# A nanobody against Listeria coproheme decarboxylase

A leucine lies along one helix of coproheme decarboxylase from Listeria monocytogenes serovar 1/2a, with an acidic glutamate on one side and an oily methionine on the other. The nanobody studied here meets this mixed surface with its three CDR loops and part of its framework. All structures and binding changes described are computed, and none has been checked by experiment.

Target sequence: MNEAVKTLDGWFCLHDFRSIDWAAWRELNPGNQELMLNELSHFLSDMEITKNIGEGEHTIYSILGQKADLVFFTLRDSLEALNEVENRFNKLAIADYLLPTYSYISVVELSNYLASHMAGGDDPYQNKGVRARLYPALPPKKHICFYPMSKKRDGADNWYMLPMEERQQLIRDHGLIGRSYAGKVQQIIGGSIGFDDYEWGVTLFSDDALEFKRIVTEMRFDEASARYAEFGSFFIGNLLLSEQLSKLFTI

Starting nanobody: QVQLQESGGGLVQAGGSLRLSCAASGRTSDISQVGWFRQAPGKEREFVAAVVLDDGSTYNADSVKGRFTISRDNAKNTVSLQMNSLKPEDTAVYYCAAVARSEGRRRPEFYWGQGTQVTVSS

Modelled complex:
């Protein structure tokens, strides 16, 4: 009998990818540009206040290539709180110059097995280690990599029809690769079944962008990924601090 | 569609105070933000302070933090700039500016007043 896998859930996640309308931005009076940039800076200061009181997280990366120019990555404890942030952002005057490109909604998750092991029989939601995994701080790493992914349901390669013992073995083998990158790549795994088009949103952070290539290459030869994974688009970016964001728009 | 009129400028001694007002007329329900800029002779126009009308949030340039306070009076459709501890360096023409977003428009519109002179003598 195939039972549904159980998880614990933490932050709700919004990846909000934008493209900058440079042609329209270039035509603005510099005073008008500054007014909009100051409004954005104020919004980001409020996001910092929310972060400092432990009620959320946020970060901004500059995305390379033509798929997007920016990602605003926001973590909150509810969909209502995410929606409030999204609505306030879209009311900013500058948002009319930040064209929607892509978005992804997910929930940080942790396997029930790992959470129960960490908690040692106690309520895992009360364990500090479990909570740190469910409600991570966003690390100030130089580089981000985001990709959505799913497990196949295609003919002989149906992940959800595997016996539990076989899935557990594949997950264990895959996890060994991920653990070999501890200290080099930090991962935030967002479950998105019922929230978005793929089943997970994977977010990687590192100070060395080549670590993304190394970990994903190695995982491509792992059976769980090689046989069962389907990947969406990859987004690669560089950390963008608030003052750097203002400089980005200065022309 | 939106017209802005500054008032309250004048001559004041260093260390003194002035209160500038920006009165808005026309389609004022579309205004989302009001700000103050200033321009001294031979210098570029610089940001001073702004208020977001939706939630009342304010922000100031570093050069005026702790000395200038922007506020609004919804009943009078005015935004005020309280300027305290004035310095000769604050001498400039002060301009009110507004950002408006009408329903159905994709881009904001920007409006500027004619300016009011503030002169701070030593």
């Amino acid at each position: 009998m195939n039972e549904a896998v159980k998880t614990l859930d933490g932050w709700f996640c919004l990846h909000d990818f934008r493209s900058i309308d440079w042609a329209a931005w270039r035509e603005l009076n510099p005073g008008n540009q500054e007014l909009m940039l100051n409004e954005l800076s104020h919004f980001l200061s409020d996001m910092e206040i929310t972060k400092n009181i432990g009620e959320g997280e946020h970060t901004i990366y500059s995305i390379l290539g033509q798929k997007a120019d920016l990602v605003f990555f926001t973590l909150r404890d509810s969909l209502e709180a995410l929606n409030e942030v999204e609505n306030r952002f879209n009311k900013l005057a500058i948002a009319d110059y930040l064209l929607p490109t892509y978005s992804y909604i997910s929930v940080v998750e942790l396997s029930n097995y790992l959470a129960s092991h960490m908690a040692g029989g106690d309520d895992p939601y009360q364990n500090k280690g479990v909570r740190a995994r469910l409600y991570p701080a966003l690390p100030p790493k130089k580089h981000i990599c985001f990709y959505p992914m799913s497990k196949k349901r295609d003919g002989a390669d149906n992940w959800y029809m595997l016996p539990m013992e076989e899935r557990q073995q594949l997950i264990r083998d895959h996890g060994l690769i991920g653990r070999s990158y501890a200290g080099k790549v930090q991962q935030i795994i967002g479950g998105s079944i019922g929230f978005d088009d793929y089943e997970w949103g994977v977010t990687l952070f590192s100070d060395d962008a080549l670590e993304f290539k190394r970990i994903v290459t190695e995982m491509r030869f792992d059976e769980a990924s090689a046989r069962y994974a389907e990947f969406g688009s990859f987004f690669i970016g560089n950390l963008l601090l608030s003052e750097q964001l203002s400089k980005l728009f200065t022309i | 569609q939106v017209q802005l009129q500054e008032s309250g400028g004048g001559l004041v001694q260093a260390g003194g105070s002035l209160r500038l007002s920006c009165a808005a007329s026309g389609r004022t329900s579309d205004i989302s933000q009001v700000g103050w800029f200033r321009q001294a002779p031979g210098k570029e126009r610089e940001f001073v302070a702004a208020v977001v009308l939706d939630d009342g949030s304010t922000y100031n340039a570093d050069s005026v933090k702790g000395r200038f306070t922007i506020s609004r009076d919804n009943a009078k459709n005015t935004v005020s700039l309280q300027m305290n501890s004035l310095k000769p360096e604050d001498t400039a023409v002060y301009y009110c500016a507004a950002v408006a977003r009408s329903e159905g428009r994709r881009r904001p519109e920007f409006y500027w007043g004619q300016g009011t002179q503030v002169t701070v003598s030593s």

Numbering is sequential along each chain, with no antibody scheme. At the start, the binder's F37, F47 and Y59 rest along the helix carrying the target's L35, while CDR3 spans from there to the target's D96 and Y97. Every replacement is in the binder, and each candidate is compared with the current lead, initially the starting nanobody.

## Q33->T and R107->K

With Q33->T in CDR1 and R107->K in CDR3, predicted affinity increases. Q33 lies against the target's L35 and E39, which the shorter threonine only grazes, and the neighbouring binder residue S32 gains a hydrogen bond to E39. Lysine preserves arginine's salt bridge to the target's D21, its hydrogen bond to the D96 backbone and its contact with Y97. A smaller residue at 33 may give CDR1 room to settle, though neither replacement is tested alone. This candidate becomes the current lead.

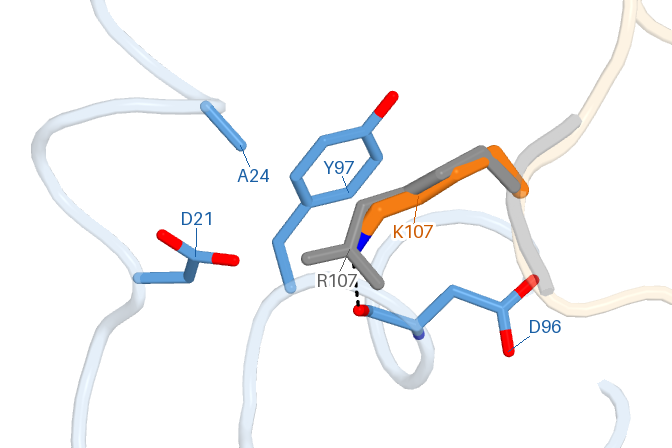
R107->K near the target's D21, D96 and Y97, with the old side chain gray, the new one orange and target residues blue. Each close-up shows one of several predicted models, with close polar atoms joined by dashes; the text counts only contacts that most of the models share.

## T58->S and V99->I

Pairing T58->S in CDR2 with V99->I in CDR3 is predicted to boost binding. Position 58 goes from no lasting contact to a light touch on the target's H42. Isoleucine keeps valine's contact with the target's L35 and also reaches A93, so its extra carbon plausibly fills a nonpolar gap. Meanwhile the binder's T33 takes over from S32 in bonding to the target's E39, and the framework phenylalanines lose some contact. Both replacements are kept.

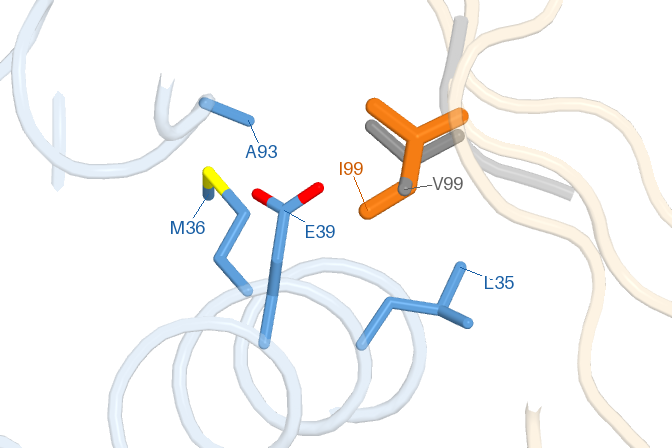
V99->I among the target's L35, M36, E39 and A93.

## V52->N and K107->L

The candidate carrying V52->N in CDR2 and K107->L is more likely to bind, by the model. Position 52 stays marginal, brushing the target's E39 instead of H42. Leucine still lies against the target's D96 and Y97 but cannot make lysine's bonds to D21 and the D96 backbone. The binder's R106 now supplies those bonds. The loop seems to benefit from dividing the work, with arginine serving the acid and leucine covering the aromatic ring. This is the new current lead.

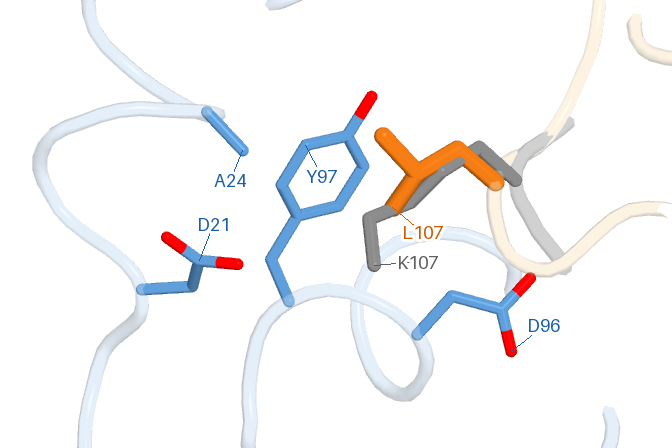
K107->L beside the target's D21, A24, D96 and Y97.

## T33->E and F110->S

Predicted affinity decreases sharply with T33->E and F110->S, and the model finds no convincing placement for the nanobody. In the current lead, T33 hydrogen-bonds to the target's E39, and F110 in CDR3 nestles against the target's L28, N32 and M36. Glutamate would bring like charges together, while serine would leave a largely nonpolar patch uncovered. Either could be responsible, and both are dropped.

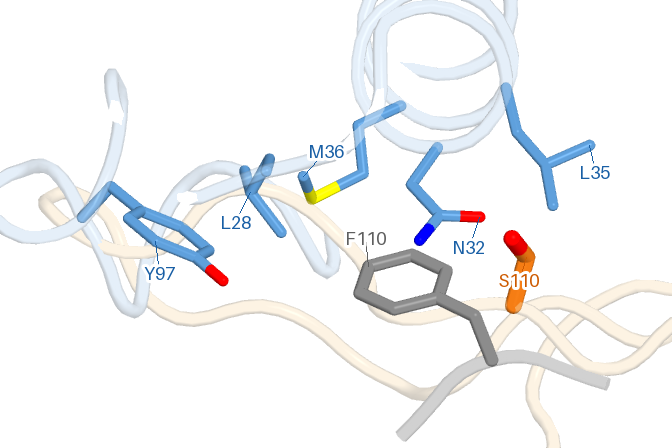
F110->S, with the variant laid onto the earlier design's pose, near the target's L28, N32 and M36.

## D54->S and R106->Q

Together, D54->S in CDR2 and R106->Q in CDR3 are predicted to diminish binding. Neither residue at 54 holds a contact with the target. Neutral glutamine at 106 gives up the salt bridge to the target's D21 and the hydrogen bond to the D96 backbone, and merely skims D96. With leucine at 107, the adjacent position can no longer step in, which probably explains the loss. The current lead stands.

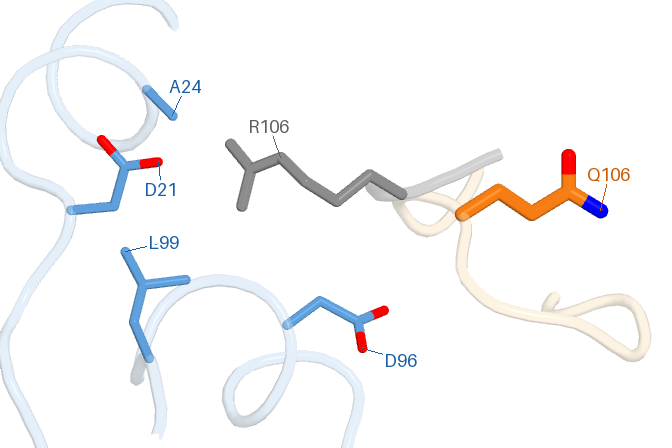
R106->Q near the target's D21 and D96.

## T33->Q and L107->Y

T33->Q with L107->Y leaves the nanobody less likely to bind, by the model. The restored glutamine leans on the target's E39 without threonine's hydrogen bond. Tyrosine exchanges leucine's contact with the target's D96 for one with A24, stays against Y97 and hydrogen-bonds to D21. Since tyrosine appears well accommodated, the longer side chain at 33 is the likelier cost, though this pair cannot settle the matter. Neither is retained.

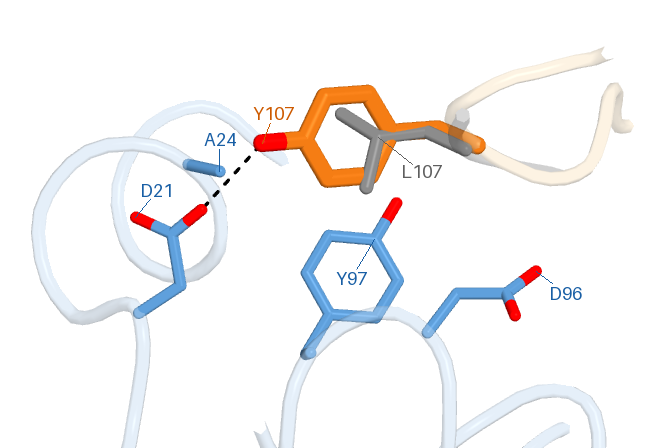
L107->Y beside the target's D21, A24, D96 and Y97.

## D55->E and F110->H

Combining D55->E in CDR2 with F110->H is predicted to diminish binding greatly, and no reliable complex emerges. D55 has no stable target contact in the current lead, and glutamate preserves its charge, so suspicion falls on position 110. Histidine keeps a ring there, but a smaller and more polar one, presumably a poor partner for the target's L28 and M36. The candidate is set aside.

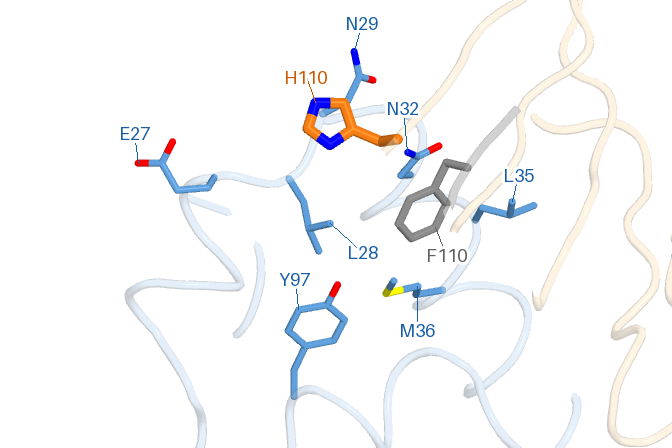
F110->H near the target's L28, N32, L35 and M36.

## S57->Q and I99->M

When S57->Q in CDR2 accompanies I99->M, predicted affinity decreases steeply. Glutamine still touches the target's H42 but loses serine's hydrogen bond to it. Methionine keeps isoleucine's contacts with the target's L35 and A93 and extends to M36 and E39. Yet hydrogen bonds disappear elsewhere, from the binder's T33, R101 and R106 to the target's E39, N90 backbone and D96 backbone, respectively. The longer side chains may push the loops out of register, so that wider contact gives a poorer fit. The current lead is unchanged.

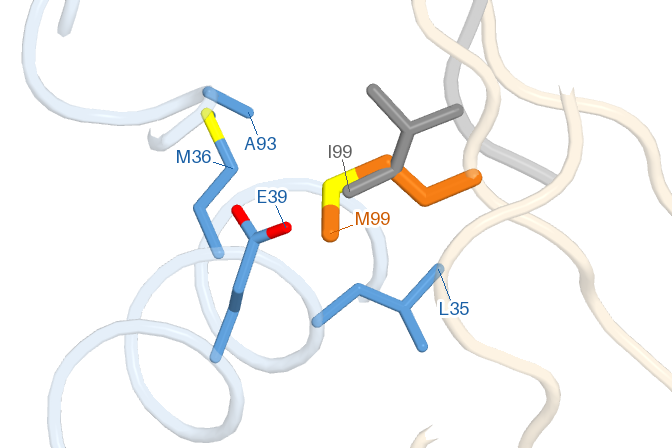
I99->M among the target's L35, M36, E39 and A93.

## L53->W and E109->D

Predicted affinity is essentially unchanged by L53->W in CDR2 and E109->D in CDR3. Neither position engages the target consistently, before or after. Even a large tryptophan presumably adds little when it has no surface to cover. The replacements are not carried forward.

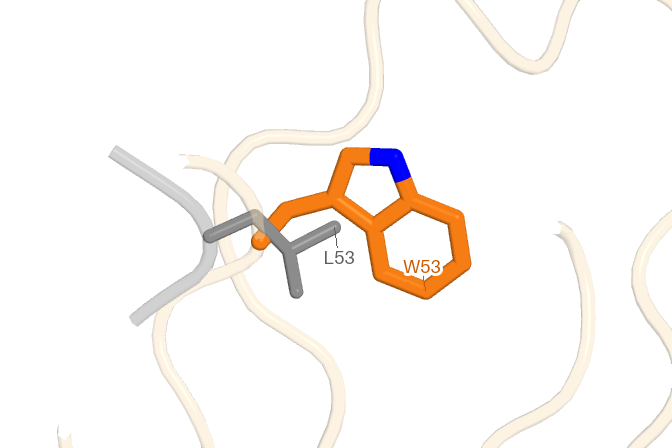
L53->W, with no target residue close enough to be drawn.

## A98->Q and I99->K

The adjacent CDR3 replacements A98->Q and I99->K make the nanobody far less likely to bind, by the model, which cannot settle on a docked arrangement. In the current lead, A98 just reaches the target's L35, and I99 sits against L35 and A93. Glutamine adds polar bulk, and lysine would put a charge among nonpolar groups, where shedding water is costly. Both are discarded.

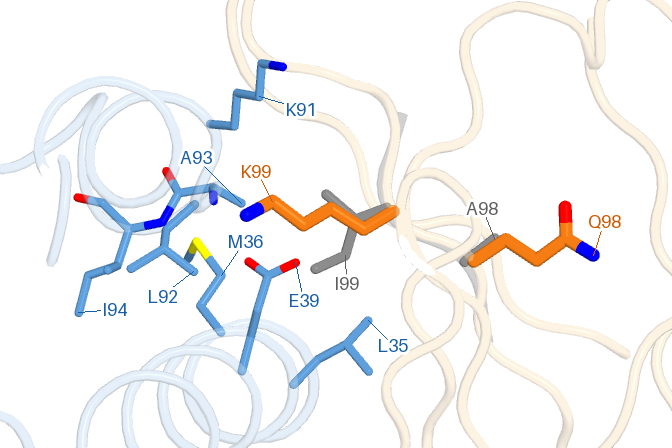
I99->K and A98->Q, with the variant laid onto the earlier design's pose, near the target's L35, M36 and A93.

## R101->F and F110->S

A large drop in predicted affinity follows R101->F and F110->S, both in CDR3, and the binding geometry becomes uncertain. R101 hydrogen-bonds to the backbone of the target's N90 and K91, lies against K91 and A93, and forms a salt bridge with D96. A phenylalanine side chain can make none of these polar bonds. Because serine also removes the ring at 110, the cost of losing arginine cannot be separated out. The current lead stays.

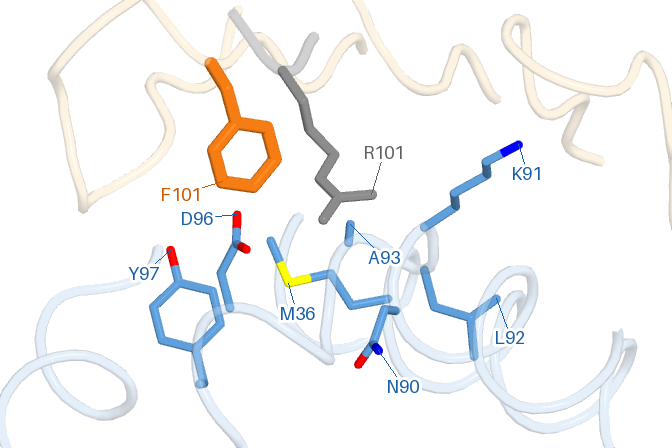
R101->F near the target's N90, K91, A93 and D96.

## T33->K and P108->R

T33->K and the CDR3 replacement P108->R are predicted to diminish binding severely, leaving no trustworthy model of the complex. The new positive charges might seem suited to the target's E39 and D96. However, the compact T33 already bonds to E39, and P108 fits against the target's A93, D96 and Y97 while restraining its own loop. Long, flexible side chains probably crowd one or both sites. Neither is adopted.

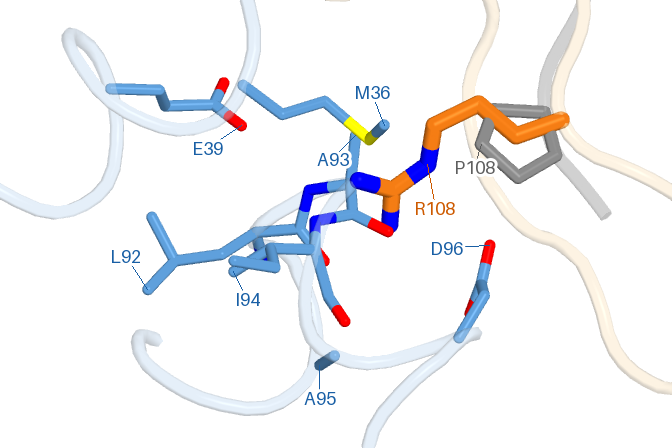
P108->R, with the variant laid onto the earlier design's pose, near the target's L92, A93 and D96.

## R101->K and L107->Y

With R101->K and L107->Y, the nanobody is about as likely to bind as before, by the model. Lysine keeps the salt bridge to the target's D96 and the backbone hydrogen bonds to N90 and K91, adding one to L92. Tyrosine again bonds to the target's D21 and rests against A24 and Y97. Unless opposing effects cancel, both are tolerated, which further implicates glutamine at 33 in the earlier tyrosine candidate. The current lead keeps R101 and L107.

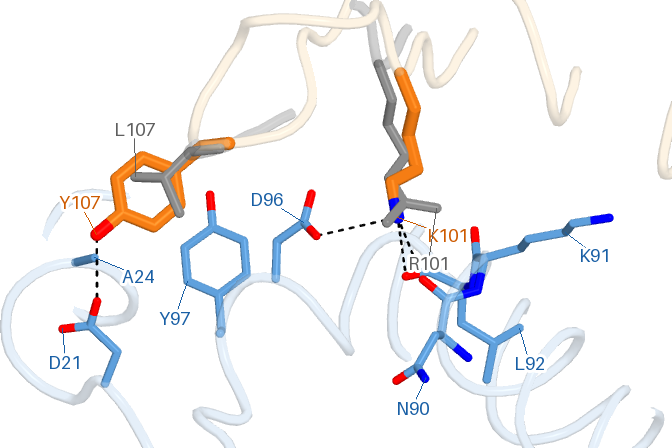
R101->K and L107->Y near the target's D21, N90, K91, D96 and Y97.

## S32->H and T33->V

Predicted affinity increases with S32->H and T33->V in CDR1. S32 has no persistent contact in the current lead, whereas histidine hydrogen-bonds to both the target's E39 and the backbone of its K91. Valine matches threonine's shape but lacks the hydroxyl, and only brushes E39. The binder's I99 also gains contact with the target's M36. The bond to E39 thus moves to a residue that links two stretches of the target, a plausible source of the gain. This candidate takes over as the current lead.

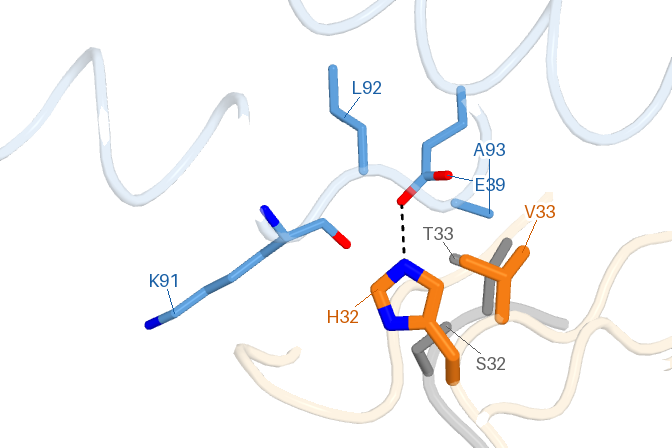
S32->H and T33->V beside the target's E39, K91, L92 and A93.

## H32->N and F110->Y

The pair H32->N and F110->Y is predicted to diminish binding markedly, and the model no longer places the nanobody with confidence. Asparagine may be too short to span the target's E39 and K91 as histidine does. Tyrosine adds only a hydroxyl, but that group may find neither room nor a partner beside the target's L28, N32 and M36. Earlier leads dock without histidine at 32, so position 110 is the stronger suspect. Both replacements are dropped.

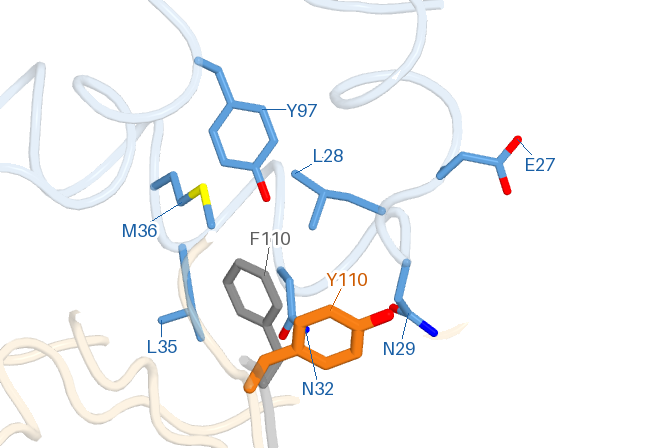
F110->Y near the target's L28, N32, L35 and M36.

## P108->D and F110->Q

P108->D with F110->Q yields a candidate much less likely to bind, by the model, and without a credible docked structure. Aspartate would trade proline's snug fit for a negative charge near the target's D96. Glutamine would put a polar amide where phenylalanine covers the target's L28 and M36. The current lead is retained.

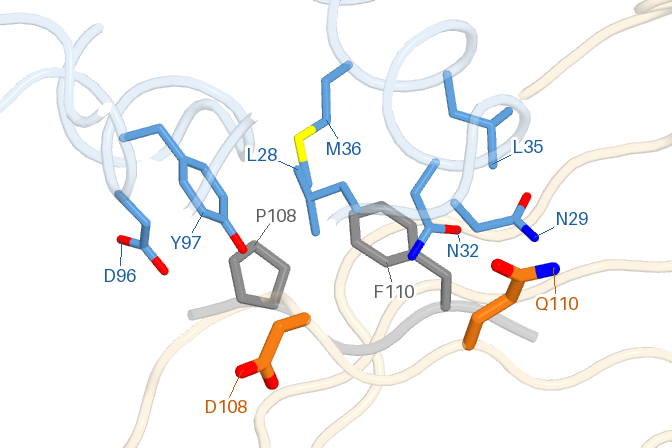
F110->Q and P108->D near the target's L28, M36, D96 and Y97.

## The resulting design

The best design overall carries S32->H, Q33->V, V52->N, T58->S, V99->I and R107->L. Its predicted affinity is far above that of the starting nanobody, and its interface is modelled with confidence.

Final nanobody: QVQLQESGGGLVQAGGSLRLSCAASGRTSDIHVVGWFRQAPGKEREFVAAVNLDDGSSYNADSVKGRFTISRDNAKNTVSLQMNSLKPEDTAVYYCAAIARSEGRRLPEFYWGQGTQVTVSS

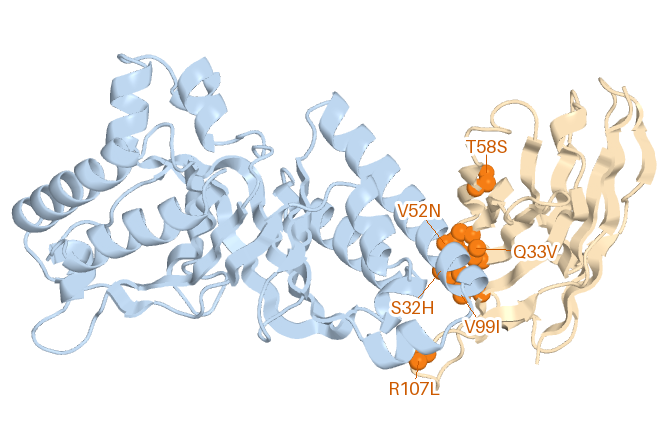
The whole final complex, with the target pale blue, the binder pale orange and side chains that differ from the start as orange spheres.

## What this target wants from a binder

The predictions favor a closely fitted nonpolar centre: isoleucine at binder position 99 against the target's L35, M36 and A93, proline at 108 against A93, D96 and Y97, and phenylalanine at 110 against L28, N32 and M36. Every candidate that replaces F110 or P108 loses its modelled placement, although each carries a second replacement. The binder's F37, F47, Y59 and W112, never varied, line the target helix from G31 to H42.

Around this centre, the predictions favor positive residues facing the target's acids: arginine or lysine at binder position 101 for D96 and the nearby backbone, and arginine at 106 for D21. Leucine at 107 covers the target's Y97, and tyrosine appears tolerated there. In CDR1, histidine at 32 with a small branched residue at 33 suits the target's E39.

The modelled outcomes argue against long or charged side chains at binder positions 33, 99 and 108, polar groups at 110, and loss of the charge at 106. Changes at positions that stay clear of the target, such as 53 and 109, are expected to offer little.